User: The surface this nanobody covers on human ENPP4 is mostly loops, with a few helical stretches and a little strand.

Target: LPPKLLLVSFDGFRADYLKNYEFPHLQNFIKEGVLVEHVKNVFITKTFPNHYSIVTGLYEESHGIVANSMYDAVTKKHFSDSNDKDPFWWNEAVPIWVTNQLQENRSSAAAMWPGTDVPIHDTISSYFMNYNSSVSFEERLNNITMWLNNSNPPVTFATLYWEEPDASGHKYGPEDKENMSRVLKKIDDLIGDLVQRLKMLGLWENLNVIITSDHGMTQCSQDRLINLDSCIDHSYYTLIDLSPVAAILPKINRTEVYNKLKNCSPHMNVYLKEDIPNRFYYQHNDRIQPIILVADEGWTIVLNESSQKLGDHGYDNSLPSMHPFLAAHGPAFHKGYKHSTINIVDIYPMMCHILGLKPHPNNGTFGHTKCLLVDQWCI

Starting nanobody: EVQLVESGGGVVQPGRSLRLSCAASGFTFDDYAMHWVRQAPGKGLEWIGNIYESGSKFYNPSLKSLVTISRDDSTNTLYLQMNSLRAEDTAIYYCARGEHVWLRSGEYQTKFDYWGKGTLVTVSS

Structure prediction before any mutation:
Amino acid sequence: LPPKLLLVSFDGFRADYLKNYEFPHLQNFIKEGVLVEHVKNVFITKTFPNHYSIVTGLYEESHGIVANSMYDAVTKKHFSDSNDKDPFWWNEAVPIWVTNQLQENRSSAAAMWPGTDVPIHDTISSYFMNYNSSVSFEERLNNITMWLNNSNPPVTFATLYWEEPDASGHKYGPEDKENMSRVLKKIDDLIGDLVQRLKMLGLWENLNVIITSDHGMTQCSQDRLINLDSCIDHSYYTLIDLSPVAAILPKINRTEVYNKLKNCSPHMNVYLKEDIPNRFYYQHNDRIQPIILVADEGWTIVLNESSQKLGDHGYDNSLPSMHPFLAAHGPAFHKGYKHSTINIVDIYPMMCHILGLKPHPNNGTFGHTKCLLVDQWCI
Amino acid sequence: EVQLVESGGGVVQPGRSLRLSCAASGFTFDDYAMHWVRQAPGKGLEWIGNIYESGSKFYNPSLKSLVTISRDDSTNTLYLQMNSLRAEDTAIYYCARGEHVWLRSGEYQTKFDYWGKGTLVTVSS
């Protein structure tokens, strides 16, 4: 039997939610499988970049999805949540579902994972759903399980994406225990439904399942706003992305724009592109703008005085609040094993190993994840 | 069916206070964020503020010192308290239910899916 893998993401699932809330279904999943308590994600700690990093093993500068909002000055193209379909943006890397379905007698399936409804290198996931946030988790799961169970050639790699707890984290903030408890209970119920469905269909014993996320969430406040309009006139720059990492394309001399911004707030770091800290691995791509602004944790960069976010992400990837977790279960994984930390780029070579795929050049280190796998010796 | 009915408008002297109410029915009120919006004569819609089901409140910064939004989930009622009213506060005041669509980008779009008929407030000496 070919190895099979289902990769599931619950957007914005902060690692320490596992310690601070009750997850009977997820805890049963972990108890019979493995847990990585912290996944160090890539900077910027945003949805599109980190989902693509999981499936390519690359830092953002290398895979080209460098933010949720991007601009290419040569082609005049814009990328956004509502304008993400141009293969131009995605073609700087080869995601695992493309590599997988190009193997003889294999297919890939996708329920809403970012990029899976785009032809990348002229190849689109064999089975996919066009992104639509109104489609229920149950319908996404129904499609994925149908494809895993009834496809020829067989689906050996599948992805499933869900918008929570990210949406609720933005709305309430991670410190709102009452509302986040309600939201996280719903997510645990969905995980229970997932596991029950896989068992009922006879998939559970031979399917490897990874449940992970792209980033965490930190508390924001209307008391922690950085108003760019108070520091610099709009006419001096084009705003490509706003918060918490602003992407600034100068319309005048770059140094003059930098000087107007550098003292704007003690709660924001202003970087010329060449001065971005090396540890971010966020410099060597033309889509990264000449000036970026990086707000301190919990601070929001705004153009006006109102922001309705009580939680946000995108901050420095060294912050524990930005880190998700990873849990996994299946024939490739140990039972009852906990691991403290991996890098999000390490997930790709591990998945390639499980599927028997040759990984493309990437930034992951297989050795970081080998202790999770039954076919590897871990000291 | 969803219904929102504003009340409490009328003619009021400058400097006085006024409390508007919005009675909600036809949905589970405590599951939704609620908004106040106004439209002055000859002008576009101006968002006043909202209150989430959690009780968190957000205001238009230009109005923040003048207004307070509250909700009573036991009576399905939304309130707008306005203080130190000025002639420029003359407007039709609407209660609205907003559906927040949170995008993968972390941004949001608020679609006002149900509106009241509005209540007229006239600030005149």

What meets what?

Model: Numbering runs sequentially along each chain, not by an antibody scheme. The binder's CDR2 and CDR3 share the target loop around Gln308 and the helix bearing Lys171 and Tyr172. CDR3 also reaches target Asp81 and Asp84. All structures and binding changes here are computed, not measured.

User: Call the best design so far the template. Consider H100T/L103K. Does it raise, lower or preserve binding?

Model: It raises predicted binding and becomes the template. In CDR3, Thr100 gives up histidine's faint contact with target Gln308, while Lys103, like leucine, only grazes target Asp81 and Asp166. Binder Tyr108 gains a hydrogen bond to the target's Gln308 backbone and packing against Lys309, which may outweigh contacts lost by binder Glu53 and Arg104. Neither edit can be credited alone.

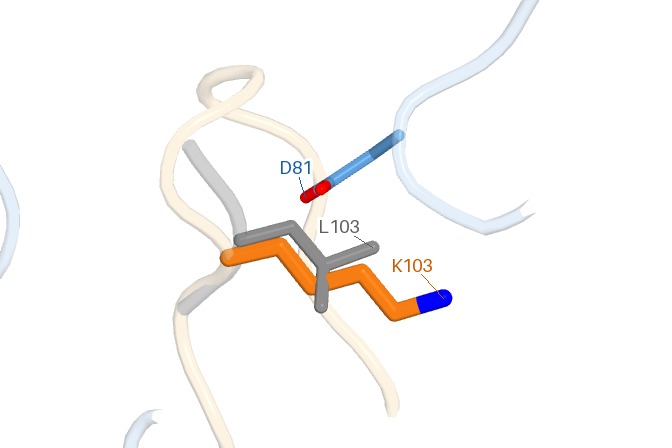
L103K beside target Asp81, with the old side chain gray, the new one orange and the target blue. Dashes in these pictures mark polar contacts in a single prediction; the text counts only contacts that most of the models share.

User: How does S56D/K103L alter the interaction?

Model: The predicted interaction is essentially unaltered, so the template stays. In CDR2, Asp56 rests against target Leu310, which serine only skims, and Leu103 keeps lysine's marginal contacts. Unless the edits offset each other, a positive charge at 103 seems to add little.

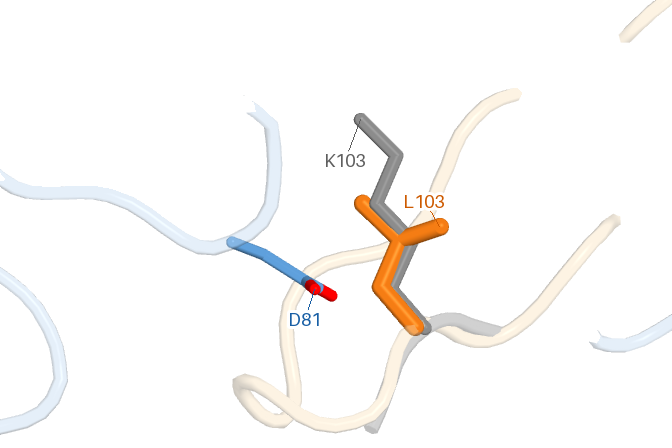
K103L beside target Asp81.

User: If F58S were the only difference from the template, would binding remain the same?

Model: No, it is predicted to fall sharply, so Phe58 stays. This CDR2 ring lies against target Gln222, Ser307, Gln308 and Leu310. Serine is probably too small to replace that broad surface, though the variant has no reliable modelled pose from which to read new contacts.

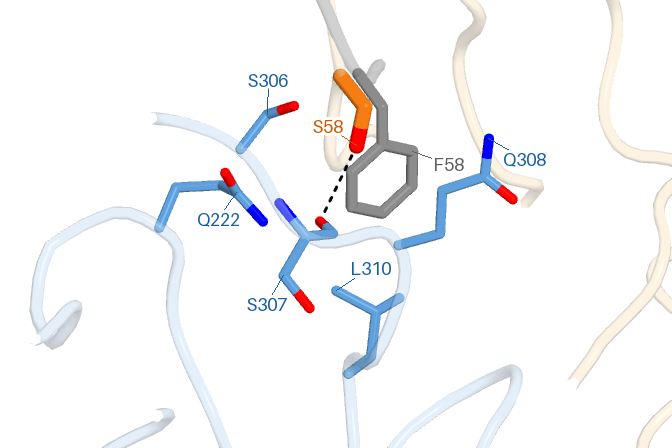
F58S with target Gln222, Ser306, Ser307, Gln308 and Leu310.

User: Does K103L/T110I make the binder stick better?

Model: Yes, predicted binding improves, and both edits enter the template. In CDR3, Thr110 has no lasting target contact, whereas the larger, nonpolar isoleucine settles against target Gln308. Leu103 remains peripheral, but binder Arg104 regains a hydrogen bond to the target's Asp81 backbone and packing with Tyr161, and binder Ser105 adds a hydrogen bond to Asp81. The isoleucine is a plausible contributor, though it is not isolated.

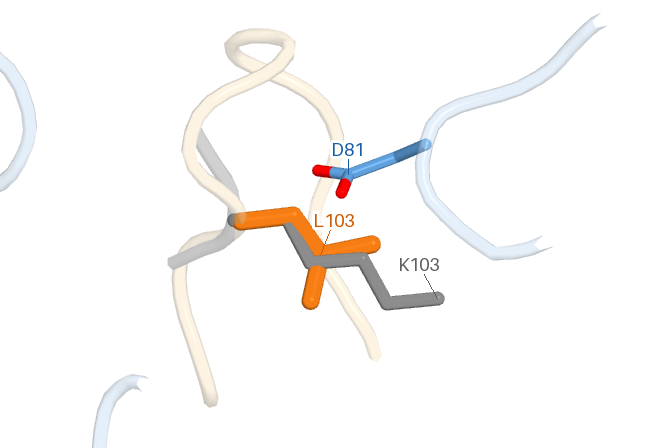
K103L shown with target Asp81.

User: Assuming K57H/I110T were built, would it beat the template?

Model: Probably not; it is predicted to fall short and is set aside. His57 in CDR2 uses its backbone to hydrogen-bond with target Gln222, where lysine has no stable contact. However, Thr110 loses the packing against target Gln308, and binder Ser105 loses a hydrogen bond to target Asp81. The losses apparently outweigh the gain.

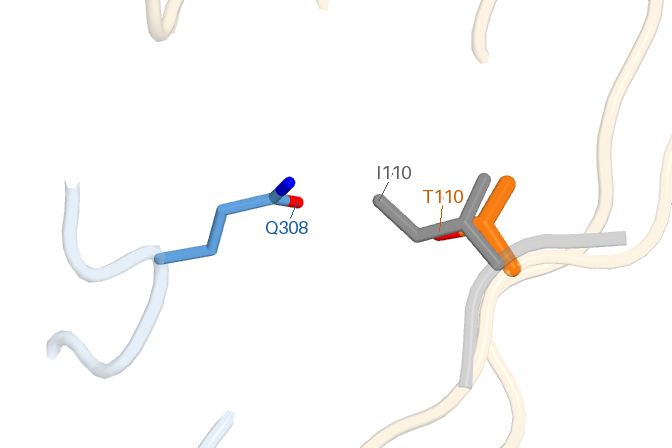
I110T beside target Gln308.

User: Is S54T/E107R/K111E an improvement or a regression?

Model: Neither; it is predicted to perform on par, and the template stands. Thr54 in CDR2, with its extra methyl, leans on target Tyr172, which serine only brushes. In CDR3, position 107 trades a salt bridge with target Lys309 for one with Asp81, and 111 stays out of contact. Binder Leu103 gains packing against Asp81 while binder Arg104 loses packing and hydrogen bonds there, so the effects may cancel.

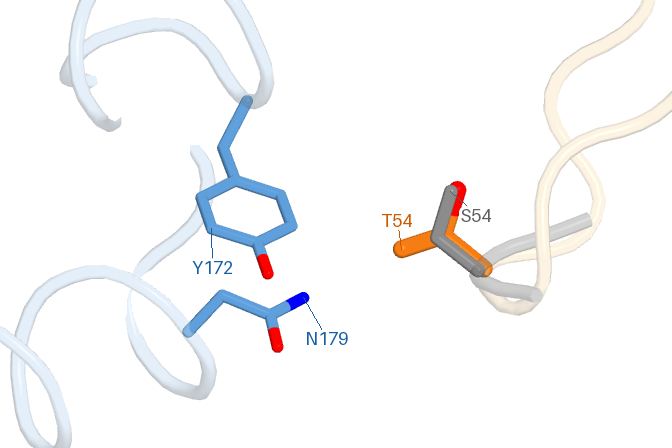
S54T with target Tyr172 and Asn179.

User: Consider I110T/K111G. Does binding rise, fall or hold?

Model: It falls steeply in the prediction, and neither edit is kept. Thr110 hardly reaches target Gln308, binder Tyr52 comes off target Lys171, and binder Ser105 loses a hydrogen bond to target Asp81. Neither lysine nor glycine at 111 engages the target, but glycine's flexibility might unsettle CDR3.

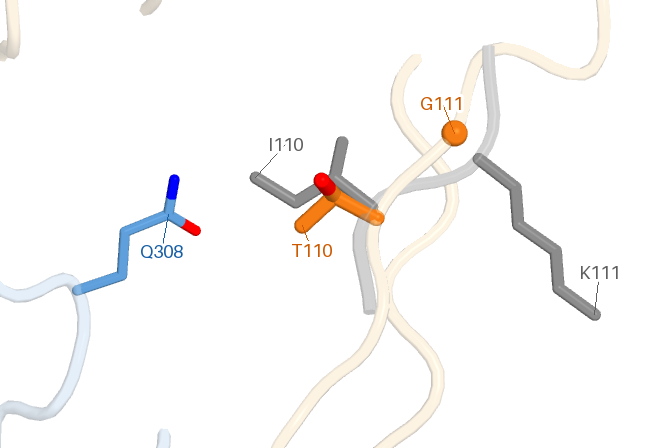
I110T/K111G with target Gln308.

User: What does V101Y/I110T do to the interaction?

Model: The modelled interaction is diminished, so the template is unchanged. At CDR3 position 101, neither valine nor tyrosine finds a consistent target partner. Thr110 again forfeits the packing against target Gln308, and the same binder Ser105 hydrogen bond disappears. The recurring pattern suggests that Ile110 matters, although its removal always comes with another edit.

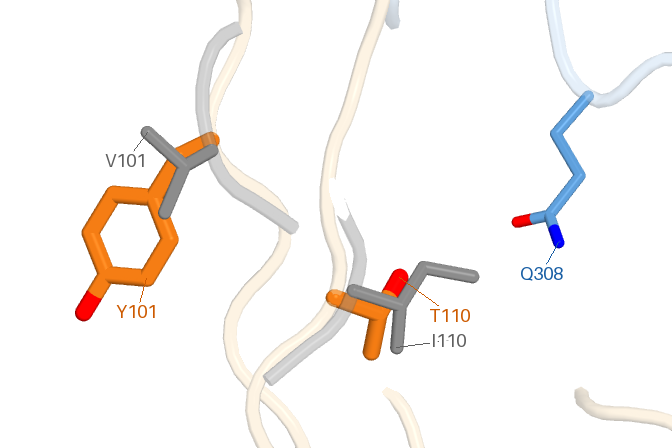
V101Y/I110T with target Gln308.

User: If E107R were the only difference, would binding stay the same?

Model: No, it is expected to decrease, so the variant is dropped. The charge reversal moves the salt bridge from target Lys309 to Asp81. Despite some gains elsewhere, binder Arg104 loses backbone-mediated hydrogen bonds with target Thr47 and Asp81. The two arginines may be competing for one acidic patch.

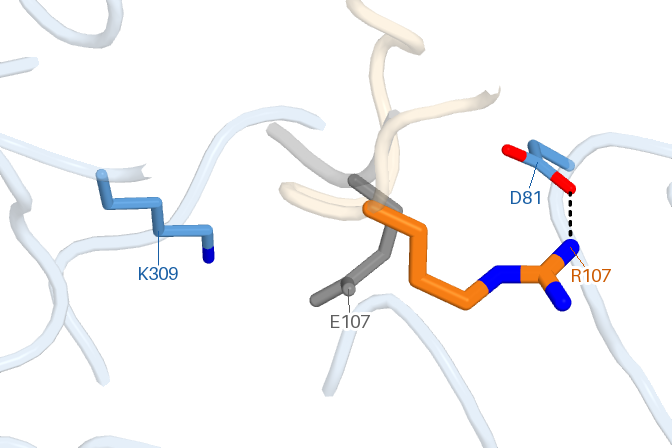
E107R with target Asp81 and Lys309.

User: Does A33T/S54T/E107R help the binder stick?

Model: Yes, predicted binding improves slightly, and all three edits join the template. Thr33 in CDR1 just reaches target Lys171, where alanine has no regular contact, and Thr54 presses against target Tyr172. Arg107 gives up the bridge to target Lys309 and here only skirts Ser80 and Asp81. Binder Glu53 gains a hydrogen bond to Tyr172, while binder Arg104 loses contacts with Asp81. Since E107R alone is unfavorable, the threonines probably compensate for it or change how it sits.

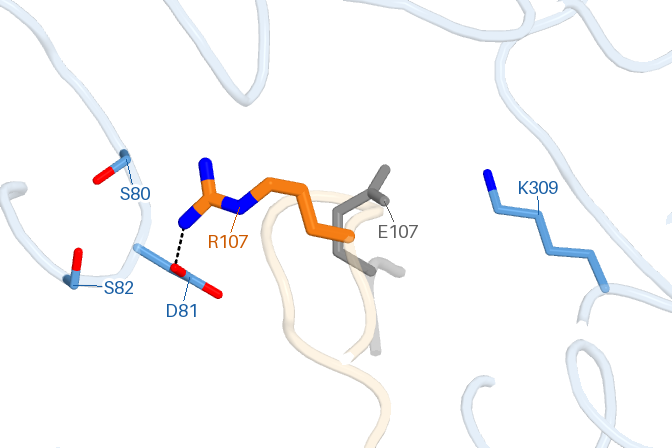
E107R with target Ser80, Asp81, Ser82 and Lys309.

User: Would T54S/R107E/K111E, if built, outdo the template?

Model: Probably not; its predicted binding is weaker, and it is not kept. Ser54 still lies against target Tyr172, but Glu107 leaves target Ser80 and Asp81 without recovering its bridge to Lys309. Position 111 remains unengaged. Binder Trp102 loses packing with target Gln308, and binder Leu103 with Asp81, while binder Arg104 regains Asp81 contacts. These mixed changes do not clearly explain the decline.

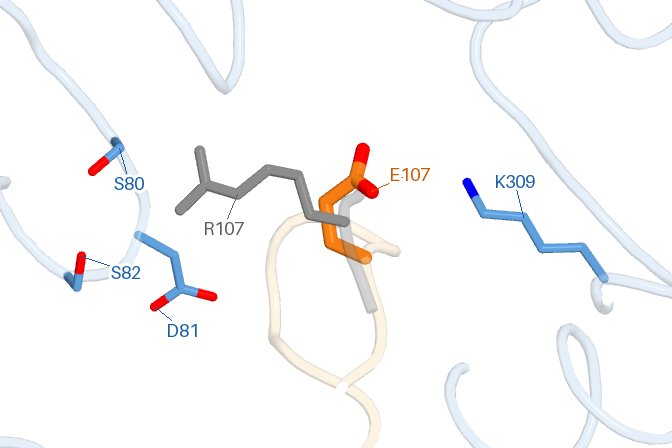
R107E with target Ser80, Asp81, Ser82 and Lys309.

User: For binding, is Y59H a step forward or back?

Model: Neither; the prediction is about level, so Tyr59 stays. Either ring at this CDR2 position only glances off target Ser306. Elsewhere, binder Arg104 gains a salt bridge to target Asp81 but nears the like-charged Lys85, and binder Ser105 loses hydrogen bonds to Asp81, with little apparent net effect.

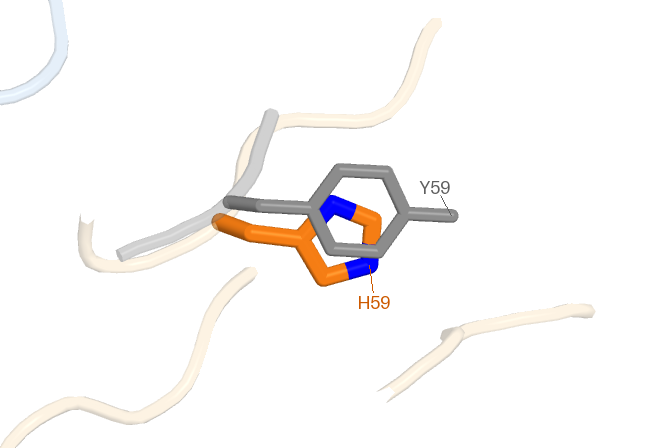
Y59H, with no target residue close enough to draw.

User: Consider K111E alone. Does it raise, lower or preserve binding?

Model: It preserves predicted binding, and the template keeps Lys111. Neither side chain holds on to the target, which probably explains why reversing the charge is tolerated, even though binder Ser105 loses its backbone hydrogen bond to target Asp81.

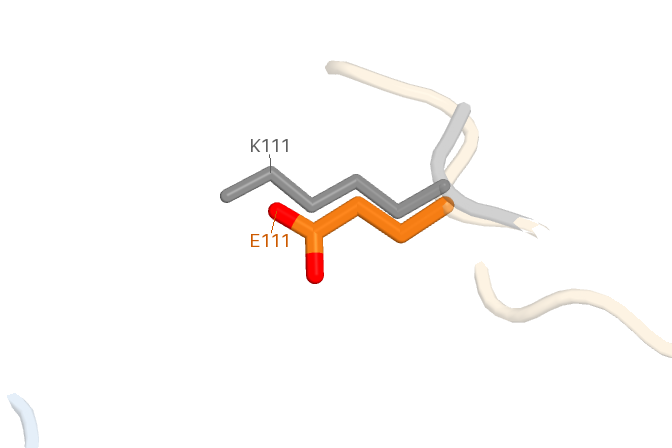
K111E, with no target residue near enough to show.

User: How does E99Q/S105R change the interaction?

Model: The predicted interaction is greatly diminished, and both CDR3 edits are discarded. Position 99 has no persistent target contact either way. Ser105 fits against target Asn68 and Asp81, hydrogen-bonding to both. Arg105 replaces those bonds with salt bridges to target Asp81 and Asp84 and reaches Phe48, while binder Glu53 loses its bond to target Tyr172. The bulky arginine may intrude on a site already served by binder Arg104, though E99Q could also contribute.

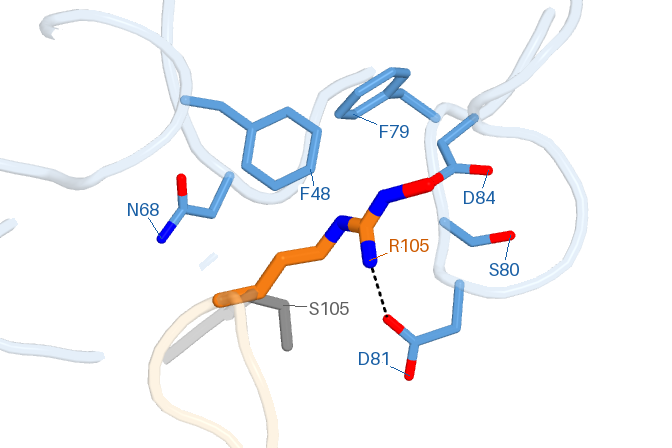
S105R with target Phe48, Asn68, Asp81 and Asp84.

User: Which design comes out best overall?

Model: The current template, which is A33T/S54T/H100T/E107R/T110I relative to the start. It is predicted to bind far better than the starting nanobody, and its interface is modelled with confidence.

Final design: EVQLVESGGGVVQPGRSLRLSCAASGFTFDDYTMHWVRQAPGKGLEWIGNIYETGSKFYNPSLKSLVTISRDDSTNTLYLQMNSLRAEDTAIYYCARGETVWLRSGRYQIKFDYWGKGTLVTVSS

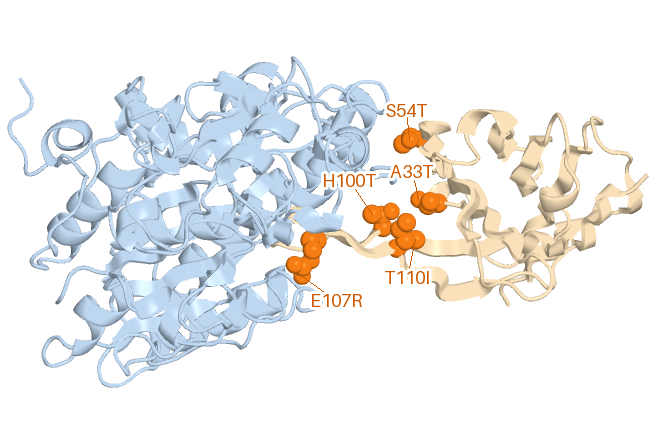
The final complex, with the target pale blue, the binder pale orange and side chains that differ from the start as orange spheres.

User: What does this target want from a binder?

Model: The predictions favor broad packing around the target's Gln308 loop, from aromatic binder residues Phe58 and Tyr108 and, probably, nonpolar Ile110. Along the target's Lys171 and Tyr172, the favored design places the rings of Tyr52 and Trp102, acidic Glu53 and small Thr54. At target Asp81 and Asp84, it pairs basic Arg104 with small, hydrogen-bonding Ser105.

Binder position 103 appears to accept leucine or lysine, 59 tyrosine or histidine, and 111 either charge, while the choice at 107 depends on the accompanying edits. The predictions argue against serine at 58 and, less directly, against threonine at 110, glycine at 111 and arginine at 105. They also discourage adding salt bridges to the target's acidic patch at the expense of existing hydrogen bonds.